User: How can a binder cover an exposed strand edge and a hydrophobic patch while also satisfying the charges around them? That is the problem on this ester cyclase from Halobacteria, and I have a 65-residue minibinder.

Target: MSKASTTEHEQTLNTYQDFEDLWNGNLSKLDVVAESITFYNPSLPEGELHGREAFEAYLRKVRSAFPDWYVVADDLLVGDGIVMKEWTITGTHEGEFKGVPPTGREIEFKGMGKDIIADGKVQEQRLYHNPQGVPEQLGLTED

Starting binder: RKSLKEKVKEFLKENGLEYEEFTWADGNPPRPTIIIKNPTPDEFKAFEKALEEYLKEFEKELKKK

Folding the sequences together gives this model.
Amino acid sequence: MSKASTTEHEQTLNTYQDFEDLWNGNLSKLDVVAESITFYNPSLPEGELHGREAFEAYLRKVRSAFPDWYVVADDLLVGDGIVMKEWTITGTHEGEFKGVPPTGREIEFKGMGKDIIADGKVQEQRLYHNPQGVPEQLGLTED
Amino acid sequence: RKSLKEKVKEFLKENGLEYEEFTWADGNPPRPTIIIKNPTPDEFKAFEKALEEYLKEFEKELKKK
């Protein structure tokens, strides 16, 4: 019976919680993000971004547009440094987003994700969701 | 559609992986959690590949709306 195996999963889960807290606005947790993080998100113009500095800039942009941005993983799968999840995000559009002034509309959207965690840091995050969900909920889609 | 939890359990069985299921009480919020127990590298790679395909299919279903 390996105590180390259990402790390893606990460390992965604790790192994940810090990462979730970061997304929810606790910028003191930024060091949980690897310097070389890769972030894959279909909502990004090129589908991905690289590096802790670019990731932080994106987090700040999102929170500026949605100051009450809130994400929670509804359940978790953990193994070998990987966390997979189904998540729900809510927020209110109260700041400029992609050149669009605040609309005051609320958003709620769901997706799935995969995070790769090693050395106590998030090395990769990949999101799976409909990139048109937020624009549609804000009334920005063109007919 | 099957929940992520149901699909994960299917993939674990199909790939011969043992797991432990519990509510992670120290999470904020506490939430259902599955931990894969001691997979070989080949077993985990096969599981990861299969689950990745499921995640892509989930994404396609969302985009059909």
């Amino acid at each position: 019976m390996s105590k180390a195996s259990t402790t390893e999963h606990e460390q992965t889960l604790n790192t994940y919680q810090d990462f979730e807290d970061l997304w929810n606005g606790n910028l003191s947790k930024l060091d949980v993000v690897a310097e070389s993080i890769t972030f894959y998100n279909p909502s990004l113009p090129e589908g991905e971004l690289h590096g802790r500095e670019a990731f932080e800039a994106y987090l700040r942009k999102v929170r500026s547009a949605f100051p009450d941005w809130y994400v929670v993983a509804d359940d978790l799968l953990v193994g070998d440094g990987i966390v997979m999840k189904e998540w729900t995000i809510t927020g209110t559009h109260e700041g400029e987003f992609k050149g669009v002034p605040p609309t005051g509309r609320e958003i709620e959207f769901k997706g799935m994700g995969k995070d790769i965690i090693a050395d106590g840091k998030v090395q990769e995050q990949r999101l799976y969701h409909n990139p048109q969900g937020v624009p549609e909920q804000l009334g920005l889609t063109e007919d | 559609r099957k929940s992520l939890k149901e699909k994960v359990k299917e993939f674990l069985k199909e790939n011969g992986l043992e797991y432990e299921e519990f509510t992670w009480a120290d999470g904020n919020p506490p939430r259902p959690t599955i931990i894969i127990k001691n997979p070989t590298p080949d077993e985990f790679k096969a599981f990861e590949k299969a689950l990745e395909e499921y995640l892509k299919e989930f994404e396609k279903e969302l985009k059909k709306k």

Reply: All structures and outcomes here are computed predictions, with no binding measured. The binder's second strand pairs with the backbone of target L76 and V78, while its helices cover target L77, M84 and M112. Each design is compared with the template, the best so far, initially your starting binder.

User: What does R31->E/Y54->L/E59->Q do to the binder?

Reply: It ranks worse. The original residues reach target E20, M112 and H129, respectively. Placing an acid near target E20 may hurt, but the binder has no reliable placement, and the changes cannot be separated.

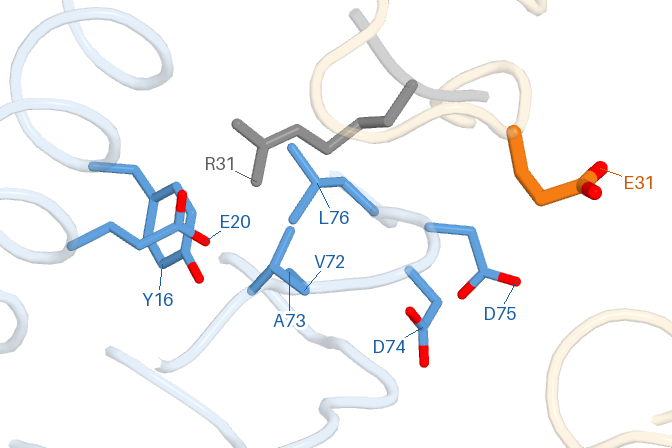
R31->E overlaid on the earlier pose near target E20 and A73, with the old side chain gray, the new orange and target residues blue. The close-ups each come from a single predicted structure, whose polar contacts are dashed; a bond that most other predictions lack is treated as absent in the text.

User: What about V8->T?

Reply: The ranking holds about steady. Threonine resembles valine in shape, and both touch target L77 from the first helix. The template keeps valine.

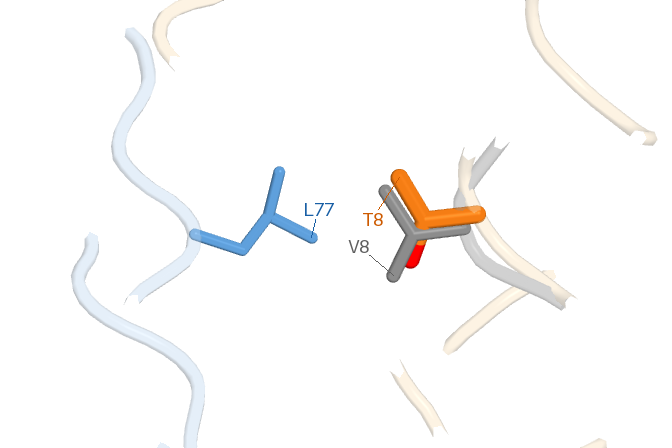
V8->T beside target L77.

User: And R31->K?

Reply: It ranks about the same, so arginine stays. On the second strand, lysine gives up hydrogen bonds to target Q17 and the A73 backbone but keeps the salt bridge to E20. That suggests the charge matters more than those bonds.

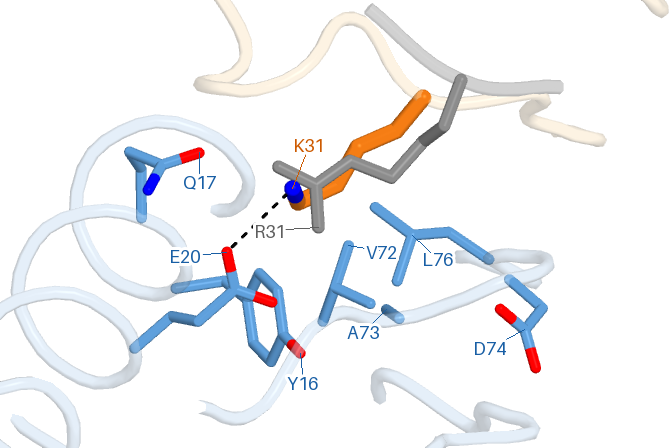
R31->K near target Y16, Q17, E20 and A73.

User: How does F58->M fare?

Reply: Predicted binding is essentially unchanged. In the second helix, methionine loses the contact with target G111 but still meets M112, so a flexible hydrophobic chain seems adequate. Phenylalanine remains in the template.

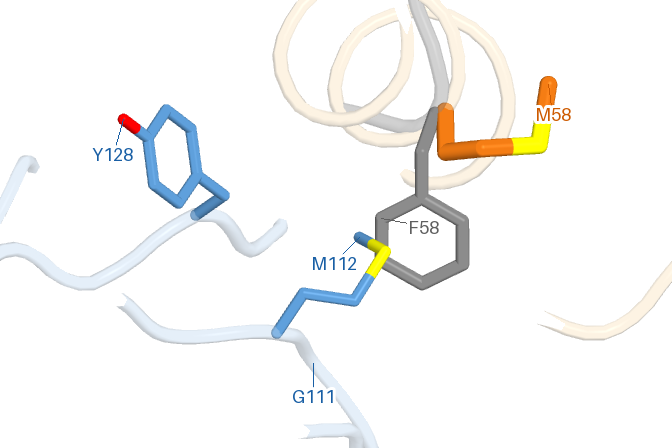
F58->M beside target G111 and M112.

User: What happens with R31->Q?

Reply: This is predicted to impair binding. Glutamine can donate hydrogen bonds but cannot replace arginine's salt bridge to target E20. That is a plausible cause, although the new pose is uncertain.

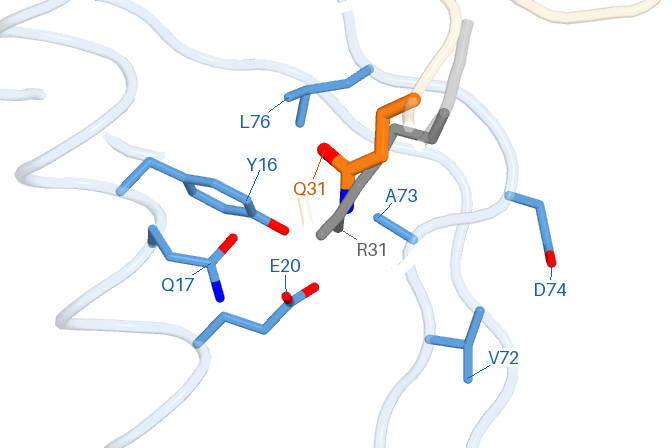
R31->Q near target Q17, E20 and A73.

User: And W24->E?

Reply: The design ranks lower. On the first strand, tryptophan lies against target L13, Q17 and L76. Glutamate keeps the L13 contact and hydrogen-bonds to Q17, but leaves L76, while binder N28 and R31 lose their bonds to target Q17. An acid here may unsettle the neighboring interactions.

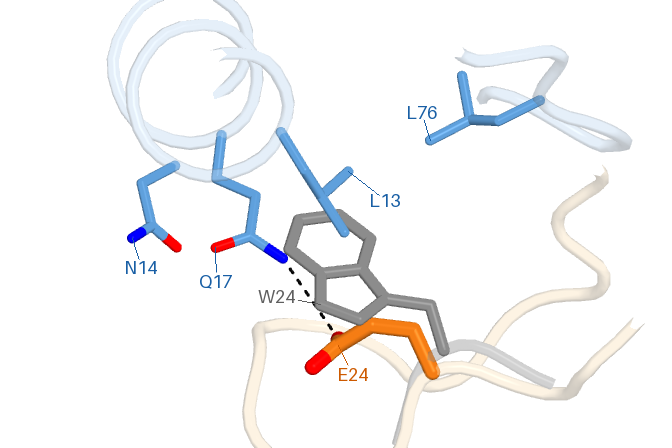
W24->E among target L13, Q17 and L76.

User: What does L4->F do?

Reply: It is predicted to improve binding and enters the template. From the first helix, leucine touches target K85, E86 and M112. Phenylalanine keeps these and also reaches D75, L77 and M84, so the larger ring probably covers the hydrophobic patch more fully.

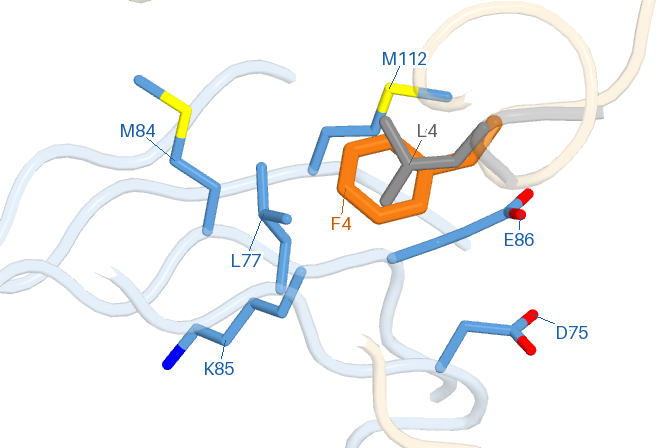
L4->F against target D75, L77, M84 and M112.

User: How about I35->V?

Reply: There is no appreciable shift in rank, and isoleucine stays. Both side chains touch target H9 from the second strand, so the extra carbon appears to add little.

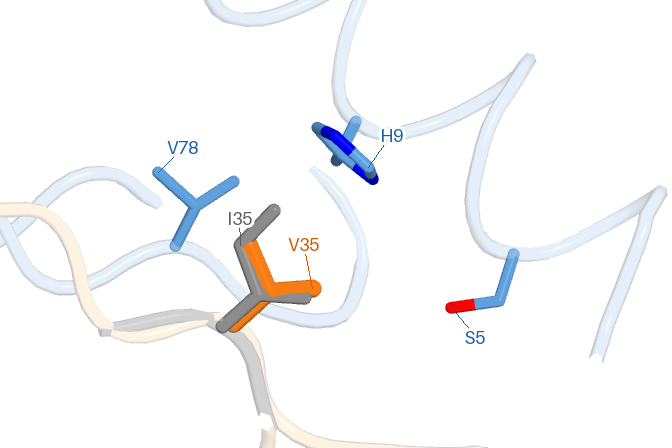
I35->V near target H9 and V78.

User: And R31->D?

Reply: The predicted loss is large. A short acid replaces the partner of target E20, plausibly turning attraction into repulsion. No dependable pose emerges to confirm this.

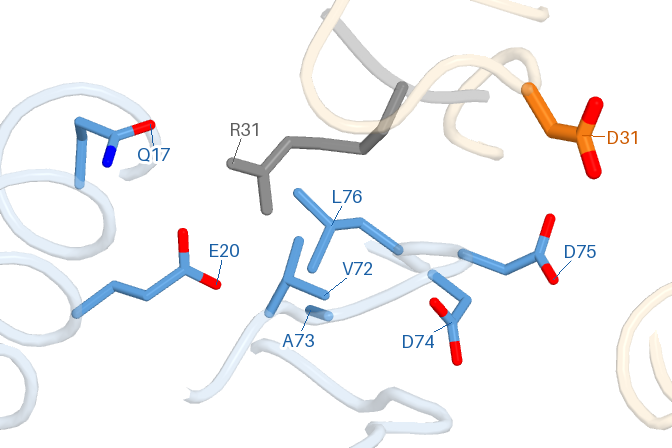
R31->D overlaid on the earlier pose near target E20, D74 and D75.

User: What comes of E48->Q/E59->D/L62->R?

Reply: Together they rank worse. Along the second helix, Q48 touches target M84 in place of a salt bridge to K114. Binder D59 bonds to the backbone of target N130, giving up Y128 and H129, and binder R62 only grazes the surface where leucine met target H129. Any of these could contribute.

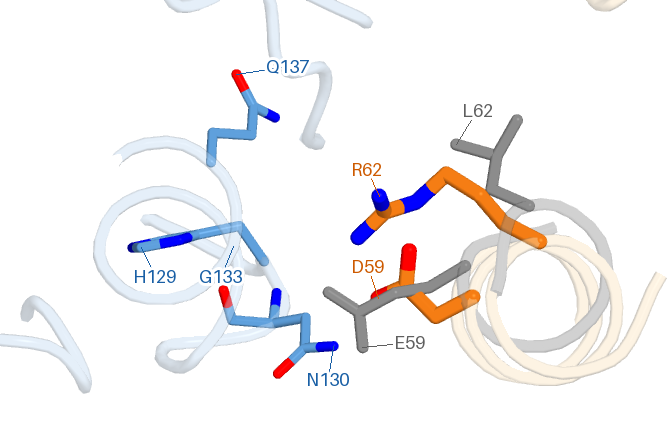
E59->D and L62->R near target H129 and N130, with the old binder overlaid on the new pose.

User: What about E52->R?

Reply: It ranks lower. This second-helix glutamate forms a salt bridge with target K114 and a hydrogen bond with Y128. Arginine merely rests against Y128, suggesting that the target lysine favors an acidic partner.

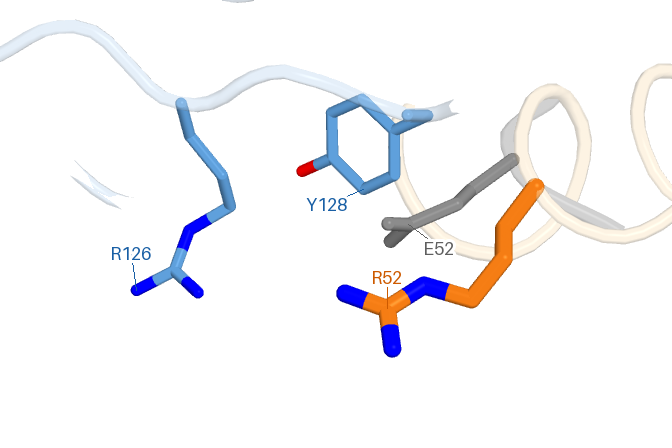
E52->R near target R126 and Y128, with the old binder overlaid on the new pose.

User: And R31->M/E48->V/E52->P?

Reply: This design ranks far worse. It removes the charged partners of target E20 and K114, and proline may also distort the second helix. Its placement is unresolved, and no single change can take the blame.

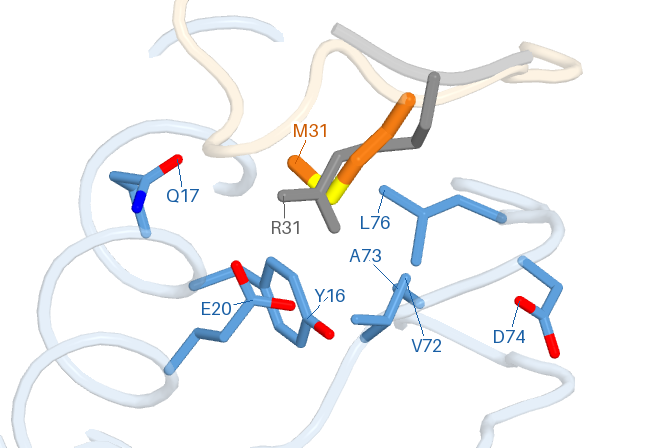
R31->M near target Q17, E20 and L76.

User: How does W24->F/L51->I/L62->R do?

Reply: It is predicted to impair binding greatly. The original residues make hydrophobic contacts that include target L13, M84 and H129, respectively. Reshaping them together may spoil the fit, but without a trustworthy pose the cause stays open.

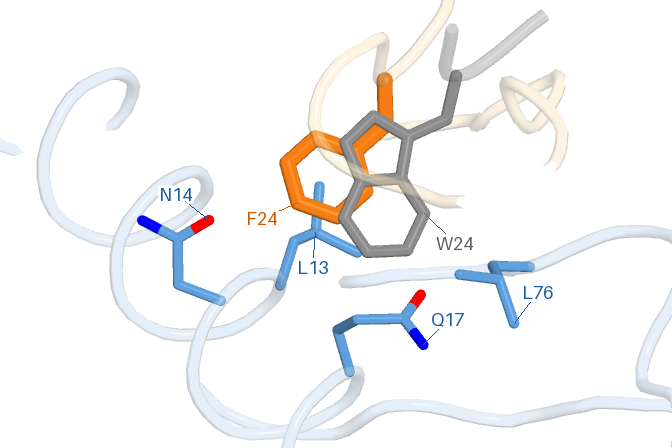
W24->F near target L13, Q17 and L76.

User: What about I34->L/Y54->R/K63->A?

Reply: That ranks far lower. Binder I34 pairs with the target strand and touches L77, binder Y54 covers target M112, and binder K63 meets target N130 and P131. Leucine favors strands less than isoleucine, and arginine brings charge to a hydrophobic patch. Either might matter, but the new contacts are unknown.

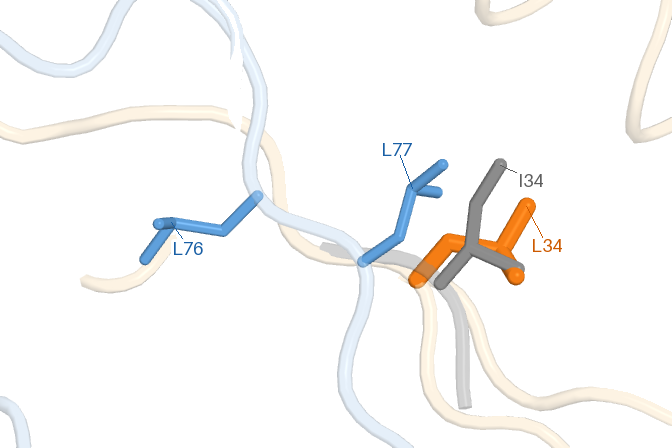
I34->L beside target L76 and L77.

User: And W24->Q/F44->N/L62->T?

Reply: The combination ranks better, and all three changes join F4 in the template. In the second helix, N44 trades phenylalanine's contacts with target G79 and I82 for a hydrogen bond to the D80 backbone. Binder T62 keeps the backbone bond to target N130, while binder Q24 only brushes tryptophan's former partners. Binder I36 also gains a backbone bond to target H9. No change can be credited alone, though tryptophan is evidently dispensable in this setting.

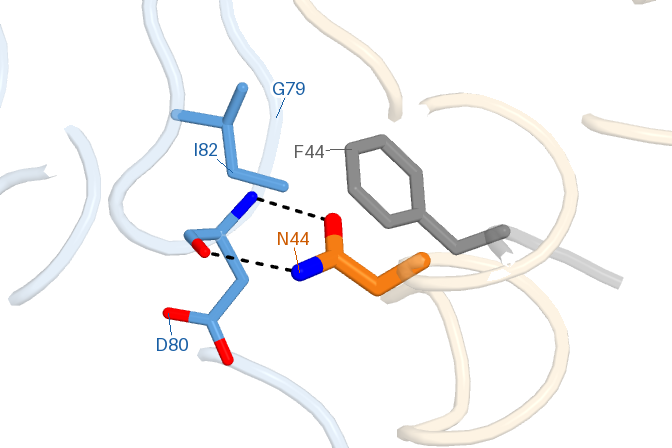
F44->N beside target G79, D80 and I82.

User: What does L51->F do?

Reply: It brings a predicted gain and is carried forward. Both residues touch target L77 and M84 from the second helix, but the ring may fill that space better. Nearby, binder F4 regains target D75, and binder L55 reaches target G113.

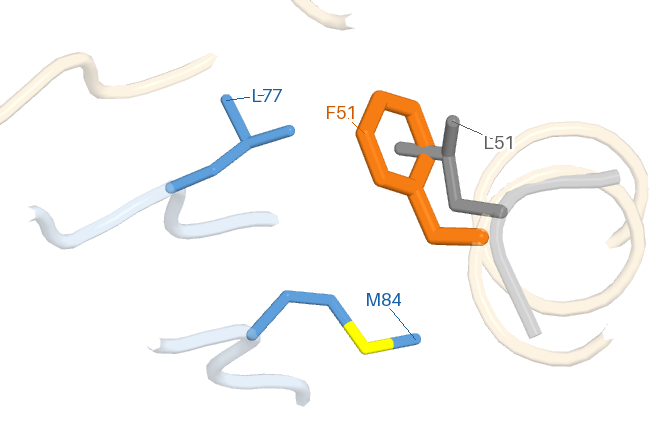
L51->F against target L77 and M84.

User: How about K5->V?

Reply: The design ranks far worse. This first-helix lysine has no steady target contact, whereas valine touches target D75 and bonds to it through the backbone. Meanwhile, binder F4 loses target D75 and binder N44 loses target D80. The binder may shift, but the contacts do not readily explain so large a loss.

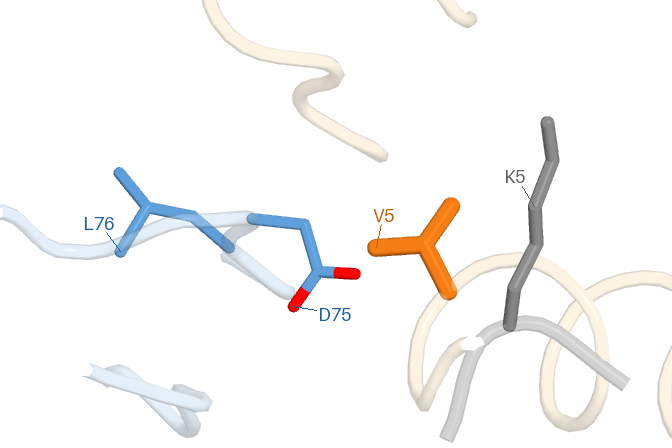
K5->V near target D75 and L76.

User: And R31->A?

Reply: A loss is predicted. Alanine still touches target A73 and L76 but cannot pair with E20, which again points to the value of a positive charge.

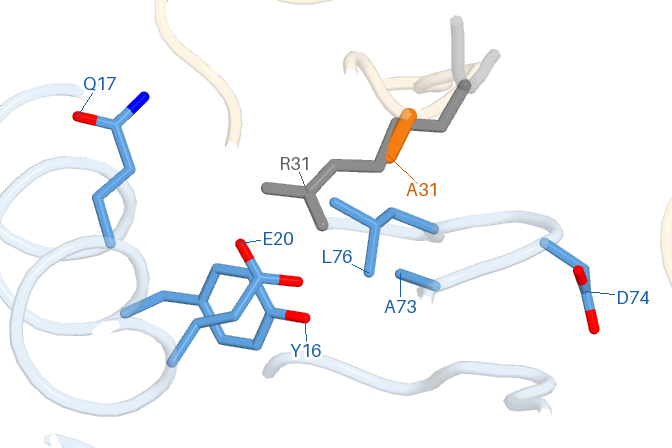
R31->A near target E20, A73 and L76.

User: Which design comes out best overall?

Reply: The template carrying L4->F/W24->Q/F44->N/L51->F/L62->T ranks far better than the start, and its interface is predicted with confidence.

Final binder: RKSFKEKVKEFLKENGLEYEEFTQADGNPPRPTIIIKNPTPDENKAFEKAFEEYLKEFEKETKKK

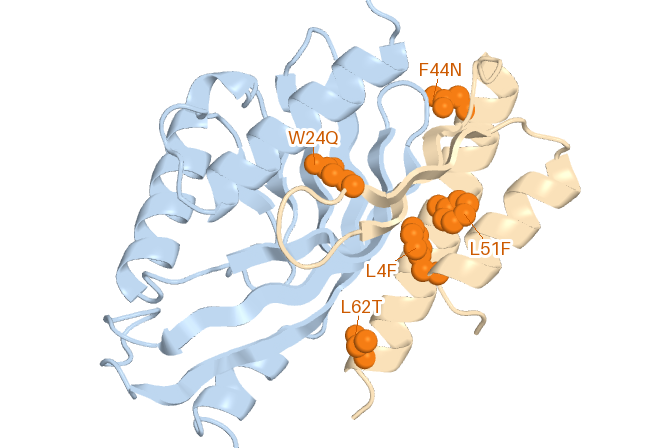
The final complex, with the target pale blue, the binder pale orange and side chains that differ from the start as orange spheres.

User: So what does this target want from a binder?

Reply: The predictions favor a strand, through binder P32, I34 and I36, paired with the backbone of target L76 and V78. Beside it, they favor large hydrophobic side chains over target L77 and M84, with phenylalanine outranking leucine at binder positions 4 and 51. Around that core, they favor a positive residue at binder position 31 for target E20, and glutamate at 52 for target K114, which binder E48 also engages.

Binder Q24, N44 and T62 are favored as a set, and positions 8, 35 and 58 tolerate the conservative changes tried. On the binder, the predictions argue against a neutral or acidic residue at 31, arginine at 52, glutamate at 24 and valine at 5.